A tyrosine, set in a loop beside a phenylalanine, is the landmark of this site on a transporter from Bacteroidota. Around it lie other loops, strands bearing both polar and greasy side chains, and a little helix. The binder is a nanobody, and both chains are numbered sequentially, without an antibody numbering scheme.

Target: MKLKKITVVILFIITSNFIKAQQFNSDNYVTMPHGTGTFVITTGERDAMISTVFTLLKNFEFNIQANLYWEDRANNIPNRYTTNVFGKYMFWENKQKNGGAAVFLGIGKSPGYFTIDKYSDMQKNYWTAVPVSIPFLNTVFWDIMPGAMVNFDYNDENVRTTAWGFTYSTRLAIYKVIPETAIVGEIFGTEGKAYSQPEYKVGLRWEPNSWIVLAGTYGAALNGNKGAGFELGIVIFTPSFLKKDFIKNNVMTY

Starting nanobody: QVQLQESGGGLVQAGGSLRLSCAASGRTFSIRMMGWFRQAPGKEREFVAAVRWDDGKTYNADSVKGRFTISRDNAKNTVSLQMNSLKPEDTAVYYCAAITFNANTMSPDIYWGQGTQVTVSS

Structure prediction before any mutation:
């Protein structure tokens, strides 16, 4: 009885947390439990991503992410990669613990052009986003994630370009139509000089146990143009590796 | 969204010249670079030349350096490729490309034209 109740509570919390971004652009408000780690791997037609998440502070995730992009090989476009480091802080949760809000703050580097081959020449990216999660019924969850970004593109000839963008993202997740599986759909994009046309992703997110999530998705532009295409993703959660709270407030202590 | 339309291809004798043109339409304010790639039958698409949109810096593949000149007209959202001293090896379909930054992936994105045939006879 007690073990089954603990398992159900853990599965419910993990299920609420399993709408993590993975290959989705949208995220929910939730941070993983204190003292845990999360590993995310996505691969698809045009990209691969790895992300490592550490939850060393209550309600705070620290994320290290790298992406590898490739184009259609018939076009002979060089592979390119991006790096991103960001924090997520949950600052509000409703009484039912099924909705709330968080804030992202991130920095990264990426090539501004296909001709960039040195990391030092990559543009600097700064971004923020505010995922807000709204439950409908006990089986449908809605995430809205407005954000902003700025890119600074510097080169060896001291030319400087600044591109601002306002990002938008919205995602619906529908549970309990298929056991241990969410049906997920999202629309996202960026308006500004850092532009991206409206795109969608739709897919399935399968939670076969308490420590693995698998997802398969298809993405394209709303007008039918090329998007992400097919992607497969895995999330792996660690058990808690902190047996007591070494971080009880904003001050790091050991 | 960016759409590209090429023009100016054709048949020319070795040692001759052609000028390709490419006009961009749509959300052209997001363009960071425009350029040209080419693909000969049975070969991979290869970079030819590009121009950075904001400052006009140009890039040329070694195989066309000194023979091809890329130029831009930002007011008309047009890039042009002047091809001089053409060789039979320059025979290919030439594709205009526009490079934008994809803010969703934080990486560059590419838009392609439909291509224009350039044939250099010996």
């Amino acid at each position: 009885m007690k073990l089954k109740k603990i398992t159900v509570v853990i599965l419910f919390i993990i299920t609420s947390n399993f709408i993590k971004a993975q290959q989705f652009n949208s995220d929910n408000y939730v941070t993983m439990p204190h003292g845990t780690g999360t590993f995310v791997i996505t691969t698809g037609e045009r990209d691969a991503m790895i992300s490592t998440v550490f939850t060393l502070l209550k309600n705070f995730e620290f994320n290290i992410q790298a992406n590898l992009y490739w184009e259609d090989r018939a076009n002979n476009i060089p592979n390119r990669y991006t790096t991103n480091v960001f924090g997520k802080y949950m600052f509000w949760e409703n009484k039912q613990k099924n909705g709330g809000a968080a804030v992202f703050l991130g920095i990264g580097k990426s090539p501004g052009y296909f001709t960039i081959d040195k990391y030092s020449d990559m543009q600097k990216n700064y971004w923020t986003a505010v995922p807000v999660s709204i439950p409908f019924l006990n089986t449908v969850f809605w995430d809205i994630m407005p954000g902003a970004m700025v890119n600074f593109d510097y080169n060896d000839e001291n030319v400087r370009t600044t591109a601002w963008g306002f990002t938008y993202s919205t995602r619906l997740a529908i549970y309990k139509v298929i056991p241990e599986t969410a049906i997920v759909g999202e629309i996202f994009g960026t308006e500004g000089k850092a532009y991206s046309q409206p795109e969608y992703k739709v897919g399935l997110r399968w939670e076969p146990n308490s420590w693995i999530v698998l997802a398969g998705t298809y993405g394209a532009a709303l007008n039918g143009n090329k998007g992400a295409g097919f992607e497969l993703g895995i999330v792996i959660f660690t058990p808690s590796f902190l047996k007591k709270d070494f971080i009880k407030n904003n001050v790091m202590t050991y | 969204q960016v759409q590209l339309q090429e023009s100016g291809g054709g048949l020319v004798q070795a040692g001759g010249s052609l000028r390709l043109s490419c006009a961009a339409s749509g959300r052209t304010f997001s363009i960071r670079m425009m350029g040209w790639f080419r693909q000969a039958p049975g070969k991979e698409r290869e970079f030819v030349a590009a121009v950075r949109w904001d400052d006009g810096k140009t890039y040329n593949a070694d195989s066309v350096k000194g023979r091809f000149t890329i130029s831009r007209d930002n007011a008309k959202n047009t890039v042009s490729l002047q091809m001089n001293s053409l060789k039979p090896e320059d025979t290919a379909v030439y594709y205009c490309a526009a490079i934008t930054f994809n803010a969703n992936t934080m990486s560059p994105d590419i838009y392609w034209g439909q291509g224009t045939q350039v044939t250099v006879s010996s």

Every structure and binding effect described here is computed, and none is measured. At the start, the binder's CDR3 runs across the site, touching that tyrosine, the target's Y113, while CDR1 lies by the target's 191–195 loop. Each mutant is made from the best design so far and compared with it.

## Mutant 1: S30E/F101E

What happens when S30E/F101E adds acids to CDR1 and CDR3? Predicted affinity decreases sharply. The binder's S30 only grazes the target's K193 and Y195, but F101 rests against the target's Q123 and N151. The mutant has no reliable pose, so its contacts are unknown. Trading a ring for a charge may be costly, though either swap could be responsible.

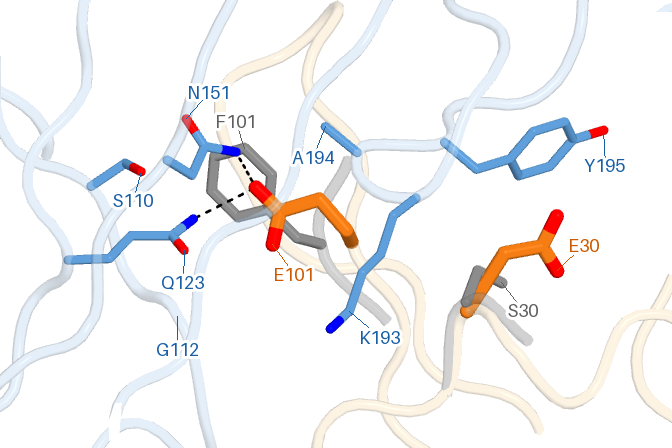
F101E and S30E near the target's Q123, N151, K193 and Y195, with old side chains gray, new ones orange and target residues blue. Each close-up shows one of several predicted models, with close polar atoms joined by dashes; only those that persist from model to model count as bonds in the text.

## Mutant 2: K57D/N104T

How does K57D in CDR2 fare with N104T in CDR3? The pair underperforms badly in silico. The binder's K57 has no lasting contact, whereas N104 lies against the target's F188 and hydrogen-bonds to its S196. Shorter, branched threonine might miss that bond, but no dependable pose emerges to check this.

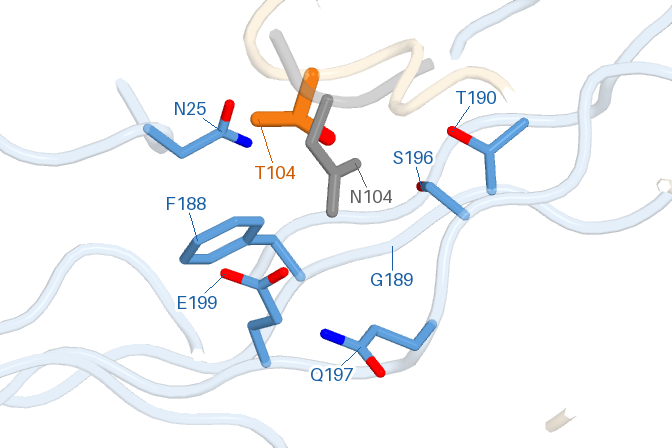
N104T beside the target's F188, T190 and S196.

## Mutant 3: K57S/P108A

What about two small side chains, K57S/P108A? This mutant is predicted to bind far more weakly. The binder's P108 nestles against the target's R80, P111, G112 and Y113, and its backbone hydrogen-bonds to R80. Alanine offers less surface and loosens the backbone, which could explain why the model cannot place the mutant. The CDR2 swap may also contribute.

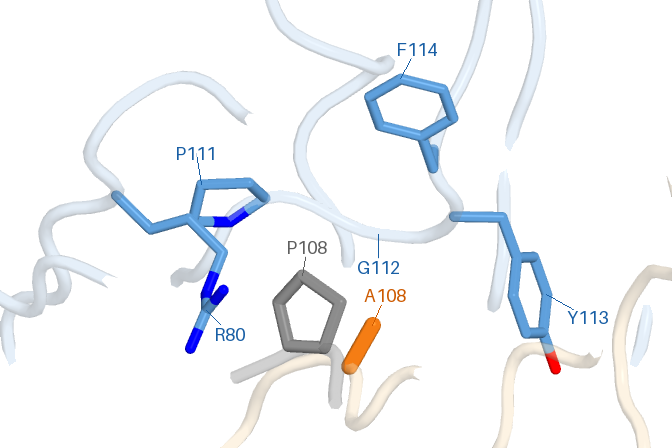
P108A beside the target's R80, P111, G112 and Y113.

## Mutant 4: R27E/K57R

Does it matter if R27E/K57R reverses a CDR1 charge and keeps a CDR2 one? Predicted affinity decreases steeply, and the pose becomes uncertain. The binder's R27 forms a salt bridge with the target's E191 and leans on its Y195. Glutamate would face a like charge there, a likelier problem than the mild swap at 57.

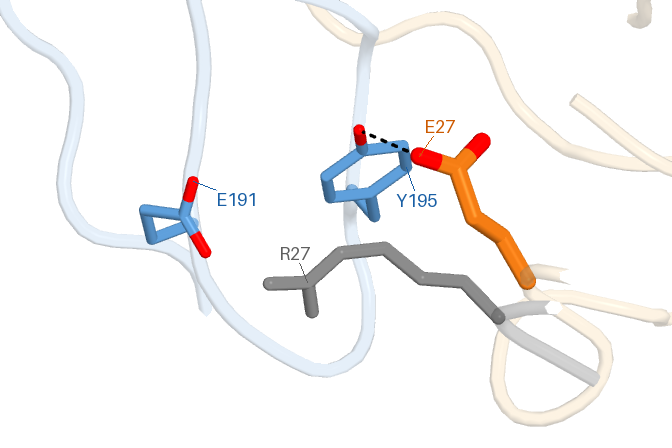
R27E beside the target's E191 and Y195.

## Mutant 5: R52K/F101V/N104D/I110T

What comes of R52K in CDR2 with F101V/N104D/I110T in CDR3? The mutant underperforms by a wide margin in silico. The swaps alter the binder's contacts with the target's Y113 and N155 (from R52), Q123 and N151 (F101), F188 and S196 (N104), and I77 and F114 (I110). Valine and threonine both shed greasy surface, but without a credible pose no one swap can be blamed.

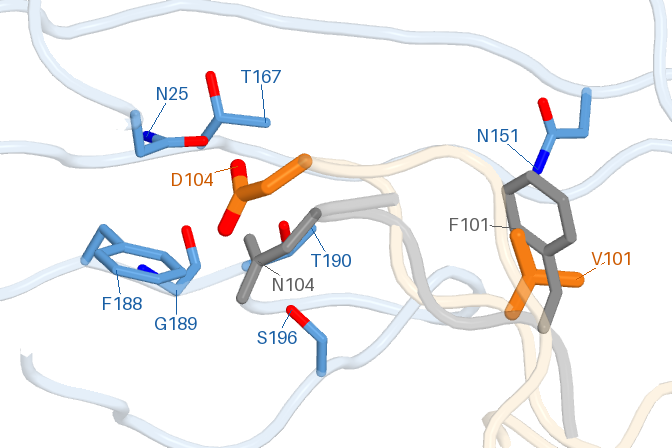
N104D and F101V near the target's N151, F188 and S196.

## Mutant 6: R32E/N102R

What if R32E/N102R puts an acid in CDR1 and a base in CDR3? The binder is predicted to bind more weakly. Its R32 hydrogen-bonds to the target's Q123 and N151, while E32 keeps only Q123. Position 102 skims the target as either residue. The binder shifts, and its R52 gains a salt bridge with the target's D153. That apparently fails to offset CDR3 losing its hydrogen bonds to the target's S196 and S110 and its contact with Y69.

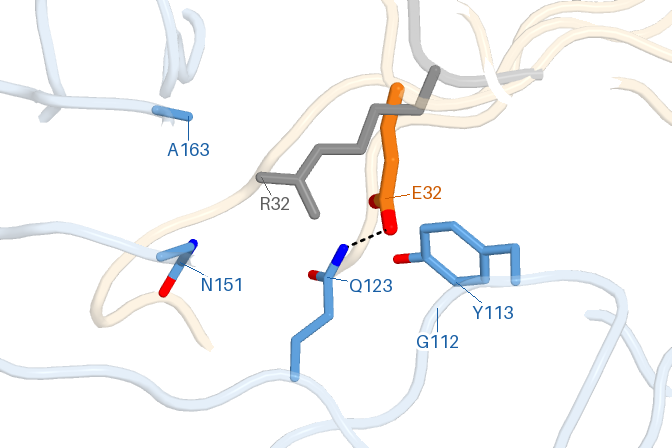
R32E beside the target's Y113, Q123 and N151.

## Mutant 7: R27Q/F29Y

How does CDR1 take R27Q/F29Y? Predicted affinity decreases greatly, and no trustworthy pose remains. Neutral glutamine cannot replace the binder's salt bridge to the target's E191. The binder's F29 lies against the target's G192 and K193, where an added hydroxyl might not fit.

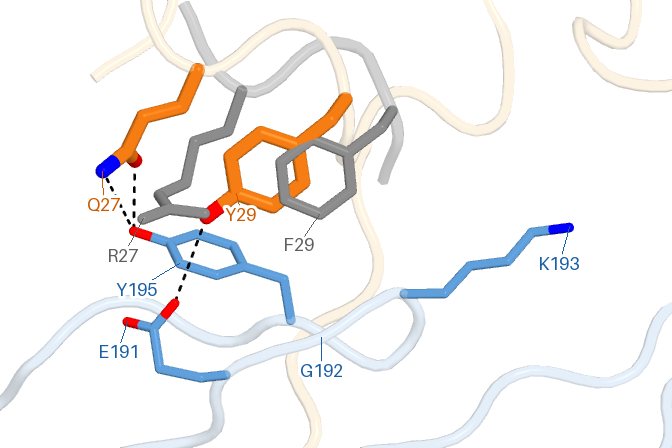
F29Y and R27Q beside the target's E191, G192, K193 and Y195.

## Mutant 8: R32Q/N104R

What if R32Q/N104R takes an arginine from CDR1 and adds one to CDR3? The mutant outperforms the starting design in silico. The binder's Q32 leaves the target's Q123 and N151 to touch and hydrogen-bond to Y113. Position 104 gives up the target's F188 and S196 for a salt bridge with D47, despite the like charge of neighboring R46.

The binder shifts, so that its A103 makes a backbone hydrogen bond with the target's Y195, while some framework contacts with the target's N75 and I77 lapse. Arginine's long reach to an acid plausibly helps, but the swaps share the credit. Both are carried forward.

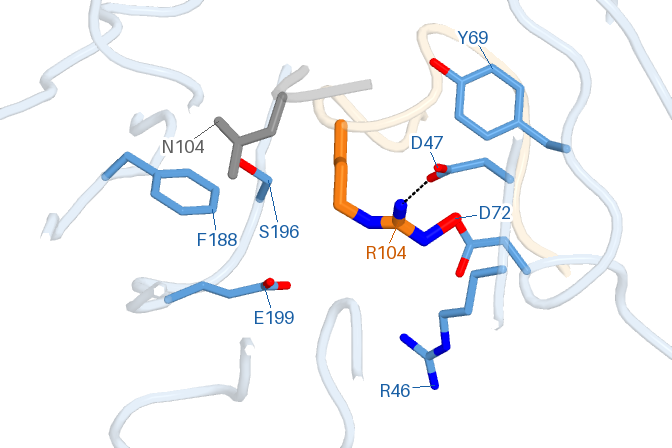
N104R among the target's R46, D47, F188 and S196.

## Mutant 9: Q32Y/P108L

How do larger side chains fare in Q32Y/P108L? The mutant is predicted to bind much more weakly than the best design so far. The binder's Y32 leaves the target's Y113 and hydrogen-bonds to Q123 and D153. L108 keeps proline's contacts with the target's G112 and Y113 and adds a backbone bond to R80. Although the binder's M106 loses the target's M149, the contacts do not explain so large a drop.

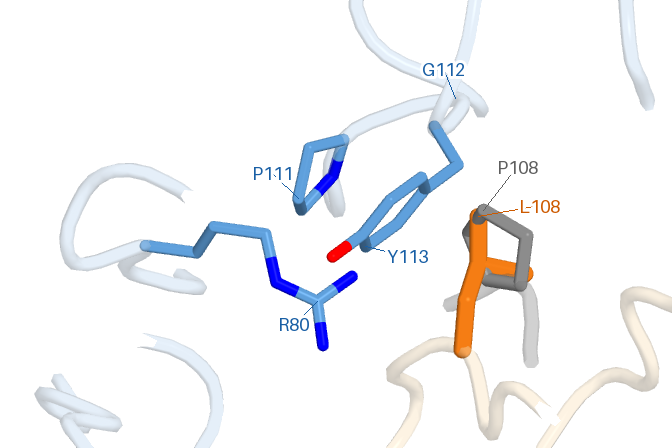
P108L beside the target's R80, G112 and Y113.

## Mutant 10: R27V/F29L/D54Y/R104K

What follows when R27V/F29L/D54Y/R104K changes all three CDRs? Predicted affinity decreases heavily, with no settled pose. Valine cannot make the binder's salt bridge to the target's E191, leucine removes the ring lying on G192 and K193, and lysine may not reach D47. The binder's D54 only brushes the target's T161. The causes cannot be separated.

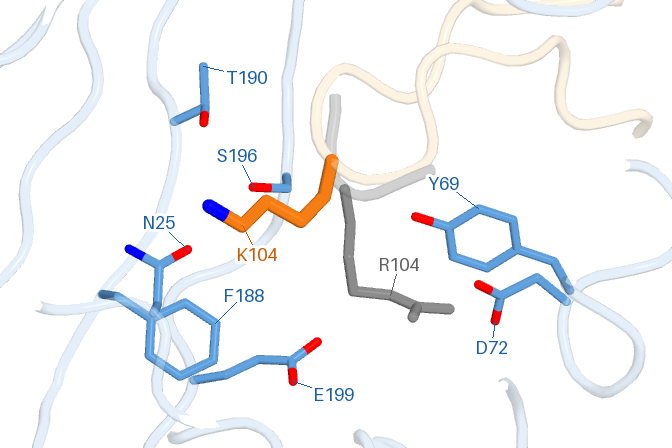
R104K, with the variant laid onto the earlier design's pose, near the target's Y69, F188 and E199.

## Mutant 11: F29D/M33A/T105S/M106F

And F29D/M33A in CDR1 with T105S/M106F in CDR3? This set strongly underperforms in silico. The binder's D29 hardly reaches the target's K193, and position 33 moves from the target's F114 to Y113. S105 keeps threonine's contact with the target's Y69. F106 also turns to Y69, giving up methionine's contacts with the target's N125 and M149 and the backbone bond to S110. The shifted binder loses hydrogen bonds to the target's G192 and Y195 too, suggesting a looser hold on that loop.

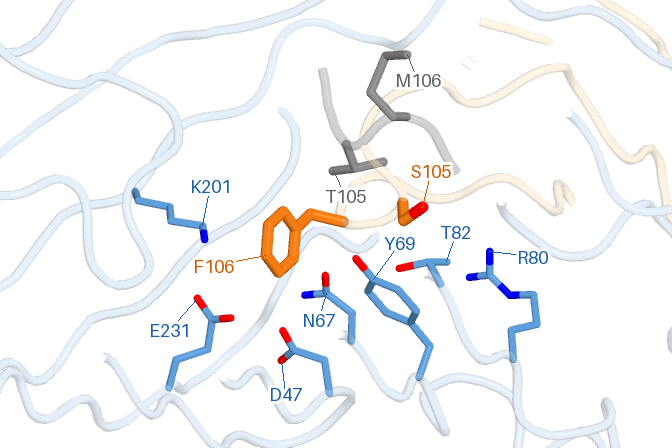
M106F and T105S, with the old binder laid onto the new pose, near the target's Y69, R80 and T82.

## Mutant 12: Q32L/R104N

What does Q32L/R104N do, with asparagine back in CDR3? The binder is predicted to bind far more weakly. Its L32 still touches the target's Y113 but cannot hydrogen-bond to it. In the shifted pose, N104 returns to the target's F188 and S196, and the D47 salt bridge is gone. Either lost polar contact could matter.

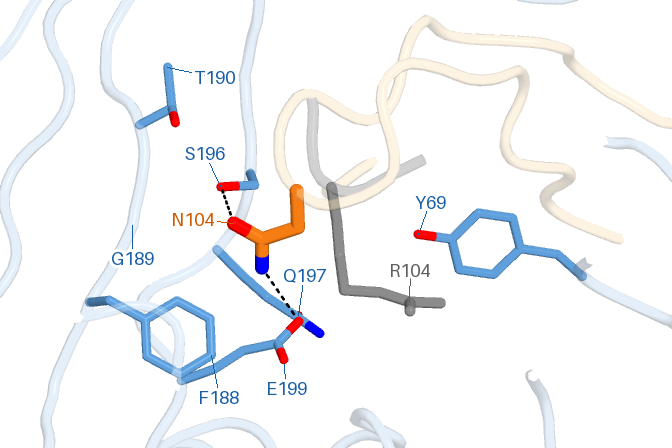
R104N beside the target's F188, S196 and E199.

## Mutant 13: F29V/R104K

How does F29V/R104K fare, with a smaller CDR1 residue and a different CDR3 base? Predicted affinity decreases markedly. The binder's V29 loses the target's G192 and scarcely meets K193. K104 lies against the target's N25 and F188 without bridging to D47, and the pose shifts. Positive charge alone may not substitute for arginine's longer, forked side chain, though the lost ring at 29 clouds the comparison.

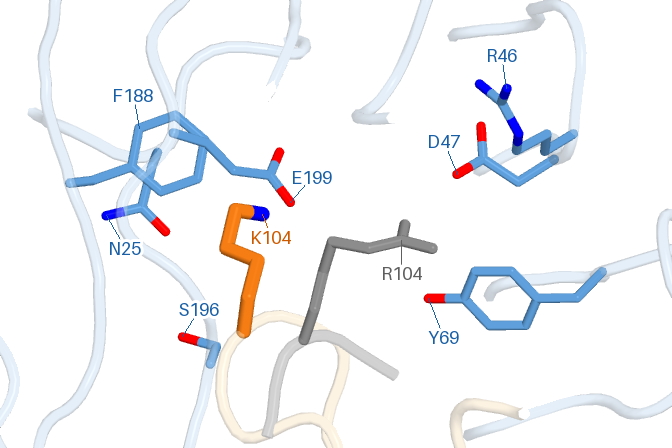
R104K among the target's N25, D47 and F188.

## Mutant 14: D54Y/R104F

What about rings in CDR2 and CDR3, D54Y/R104F? The mutant underperforms severely in silico and cannot be placed with confidence. The binder's D54 has little contact to lose, although tyrosine adds bulk. Phenylalanine at 104 cannot pair with the target's D47, which may be the greater cost.

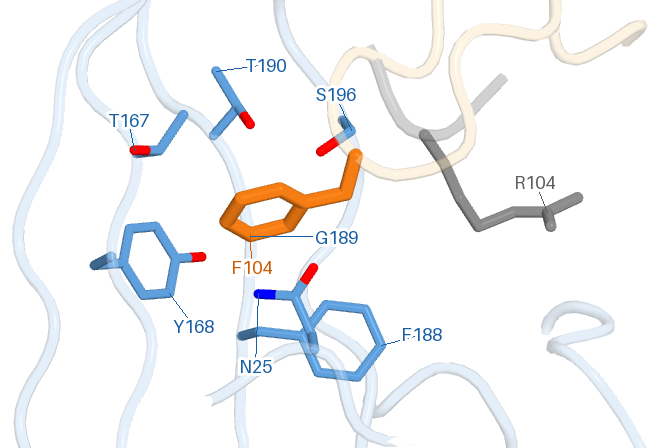
R104F near the target's N25, F188 and S196.

## Mutant 15: R52N/I99E

What results from R52N in CDR2 and I99E in CDR3? This mutant is predicted to bind more tightly. The binder's N52 trades arginine's salt bridge with the target's D156 for a hydrogen bond to T161. Where I99 simply touches the target's Y113, E99 lies along both Y113 and F114 and hydrogen-bonds to the Y113 backbone and Q123.

Glutamate seems to suit this spot because its stem meets the rings while its tip finds polar partners, despite the target's acidic D153 nearby. The pose shifts, and the binder's Q32 gains bonds to the target's Q123 and N151. Neither swap is tested alone, and both are kept.

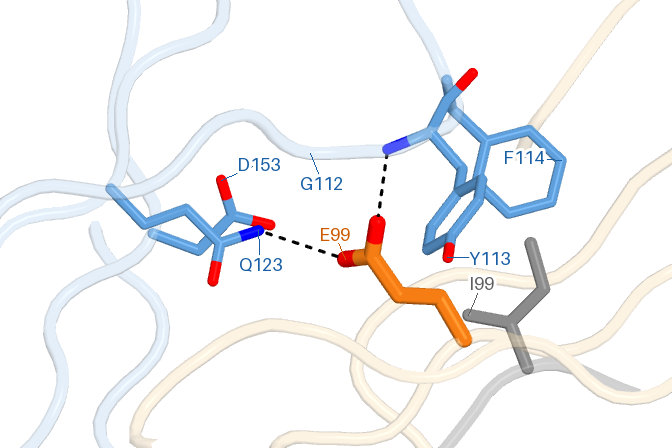
I99E beside the target's Y113, F114, Q123 and D153.

## Mutant 16: F101W/A103H/M106Q/D109N

How does CDR3 respond to F101W/A103H/M106Q/D109N? Predicted affinity increases. The binder's W101 keeps phenylalanine's contacts with the target's N125, M149 and N151 and adds A194. A103 touches the target's T190 and A194, whereas H103 fits against N25, T167, F188 and G189 and hydrogen-bonds to N25, T190, the G189 backbone and S196. Both positions lose backbone bonds to the target's Y195.

The binder's Q106 exchanges methionine's contacts with the target's N125, W127 and M149 for a hydrogen bond to N84. Position 109 stays marginal. Histidine's polar ring appears to fill room that alanine leaves empty, but the gain belongs to the whole set, which is kept.

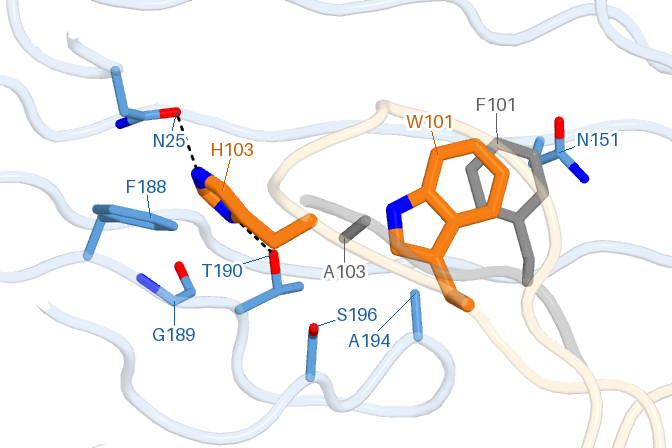
A103H and F101W among the target's N25, N151, F188, T190 and A194.

## The best design overall

The best design carries R32Q/R52N/I99E/F101W/A103H/N104R/M106Q/D109N. It is predicted to bind far more tightly than the start, with a confidently modelled interface.

Final nanobody: QVQLQESGGGLVQAGGSLRLSCAASGRTFSIQMMGWFRQAPGKEREFVAAVNWDDGKTYNADSVKGRFTISRDNAKNTVSLQMNSLKPEDTAVYYCAAETWNHRTQSPNIYWGQGTQVTVSS

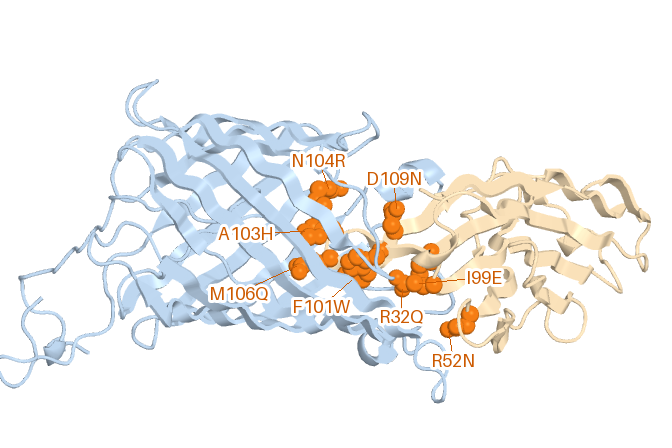
The final complex, with the target pale blue, the binder pale orange and side chains that differ from the start as orange spheres.

## What the predictions favor

Since every mutant combines swaps, these preferences are inferences. CDR3 carries much of the interface. The predictions favor glutamate at binder position 99, beside the target's Y113, F114 and Q123, and a large aromatic at 101, over the target's M149 and N151. They favor histidine at 103, by the target's N25 and T190, and arginine at 104, which finally bridges to both the target's D47 and E199. Glutamine suits 106, by the target's N84, and proline suits 108, against the target's G112 and Y113.

Elsewhere, they favor neutral amides at binder positions 32 and 52, near the target's T161, and keeping R27 and F29 against the target's 191–195 loop. The binder's unchanged framework residues F37, R45, F47 and W112 cover the target's N75, I77 and F114.

Avoid replacing the binder's R27, F29 or P108, shrinking its ring at 101, or exchanging R104, even for lysine. Every mutant that includes such a swap underperforms in silico.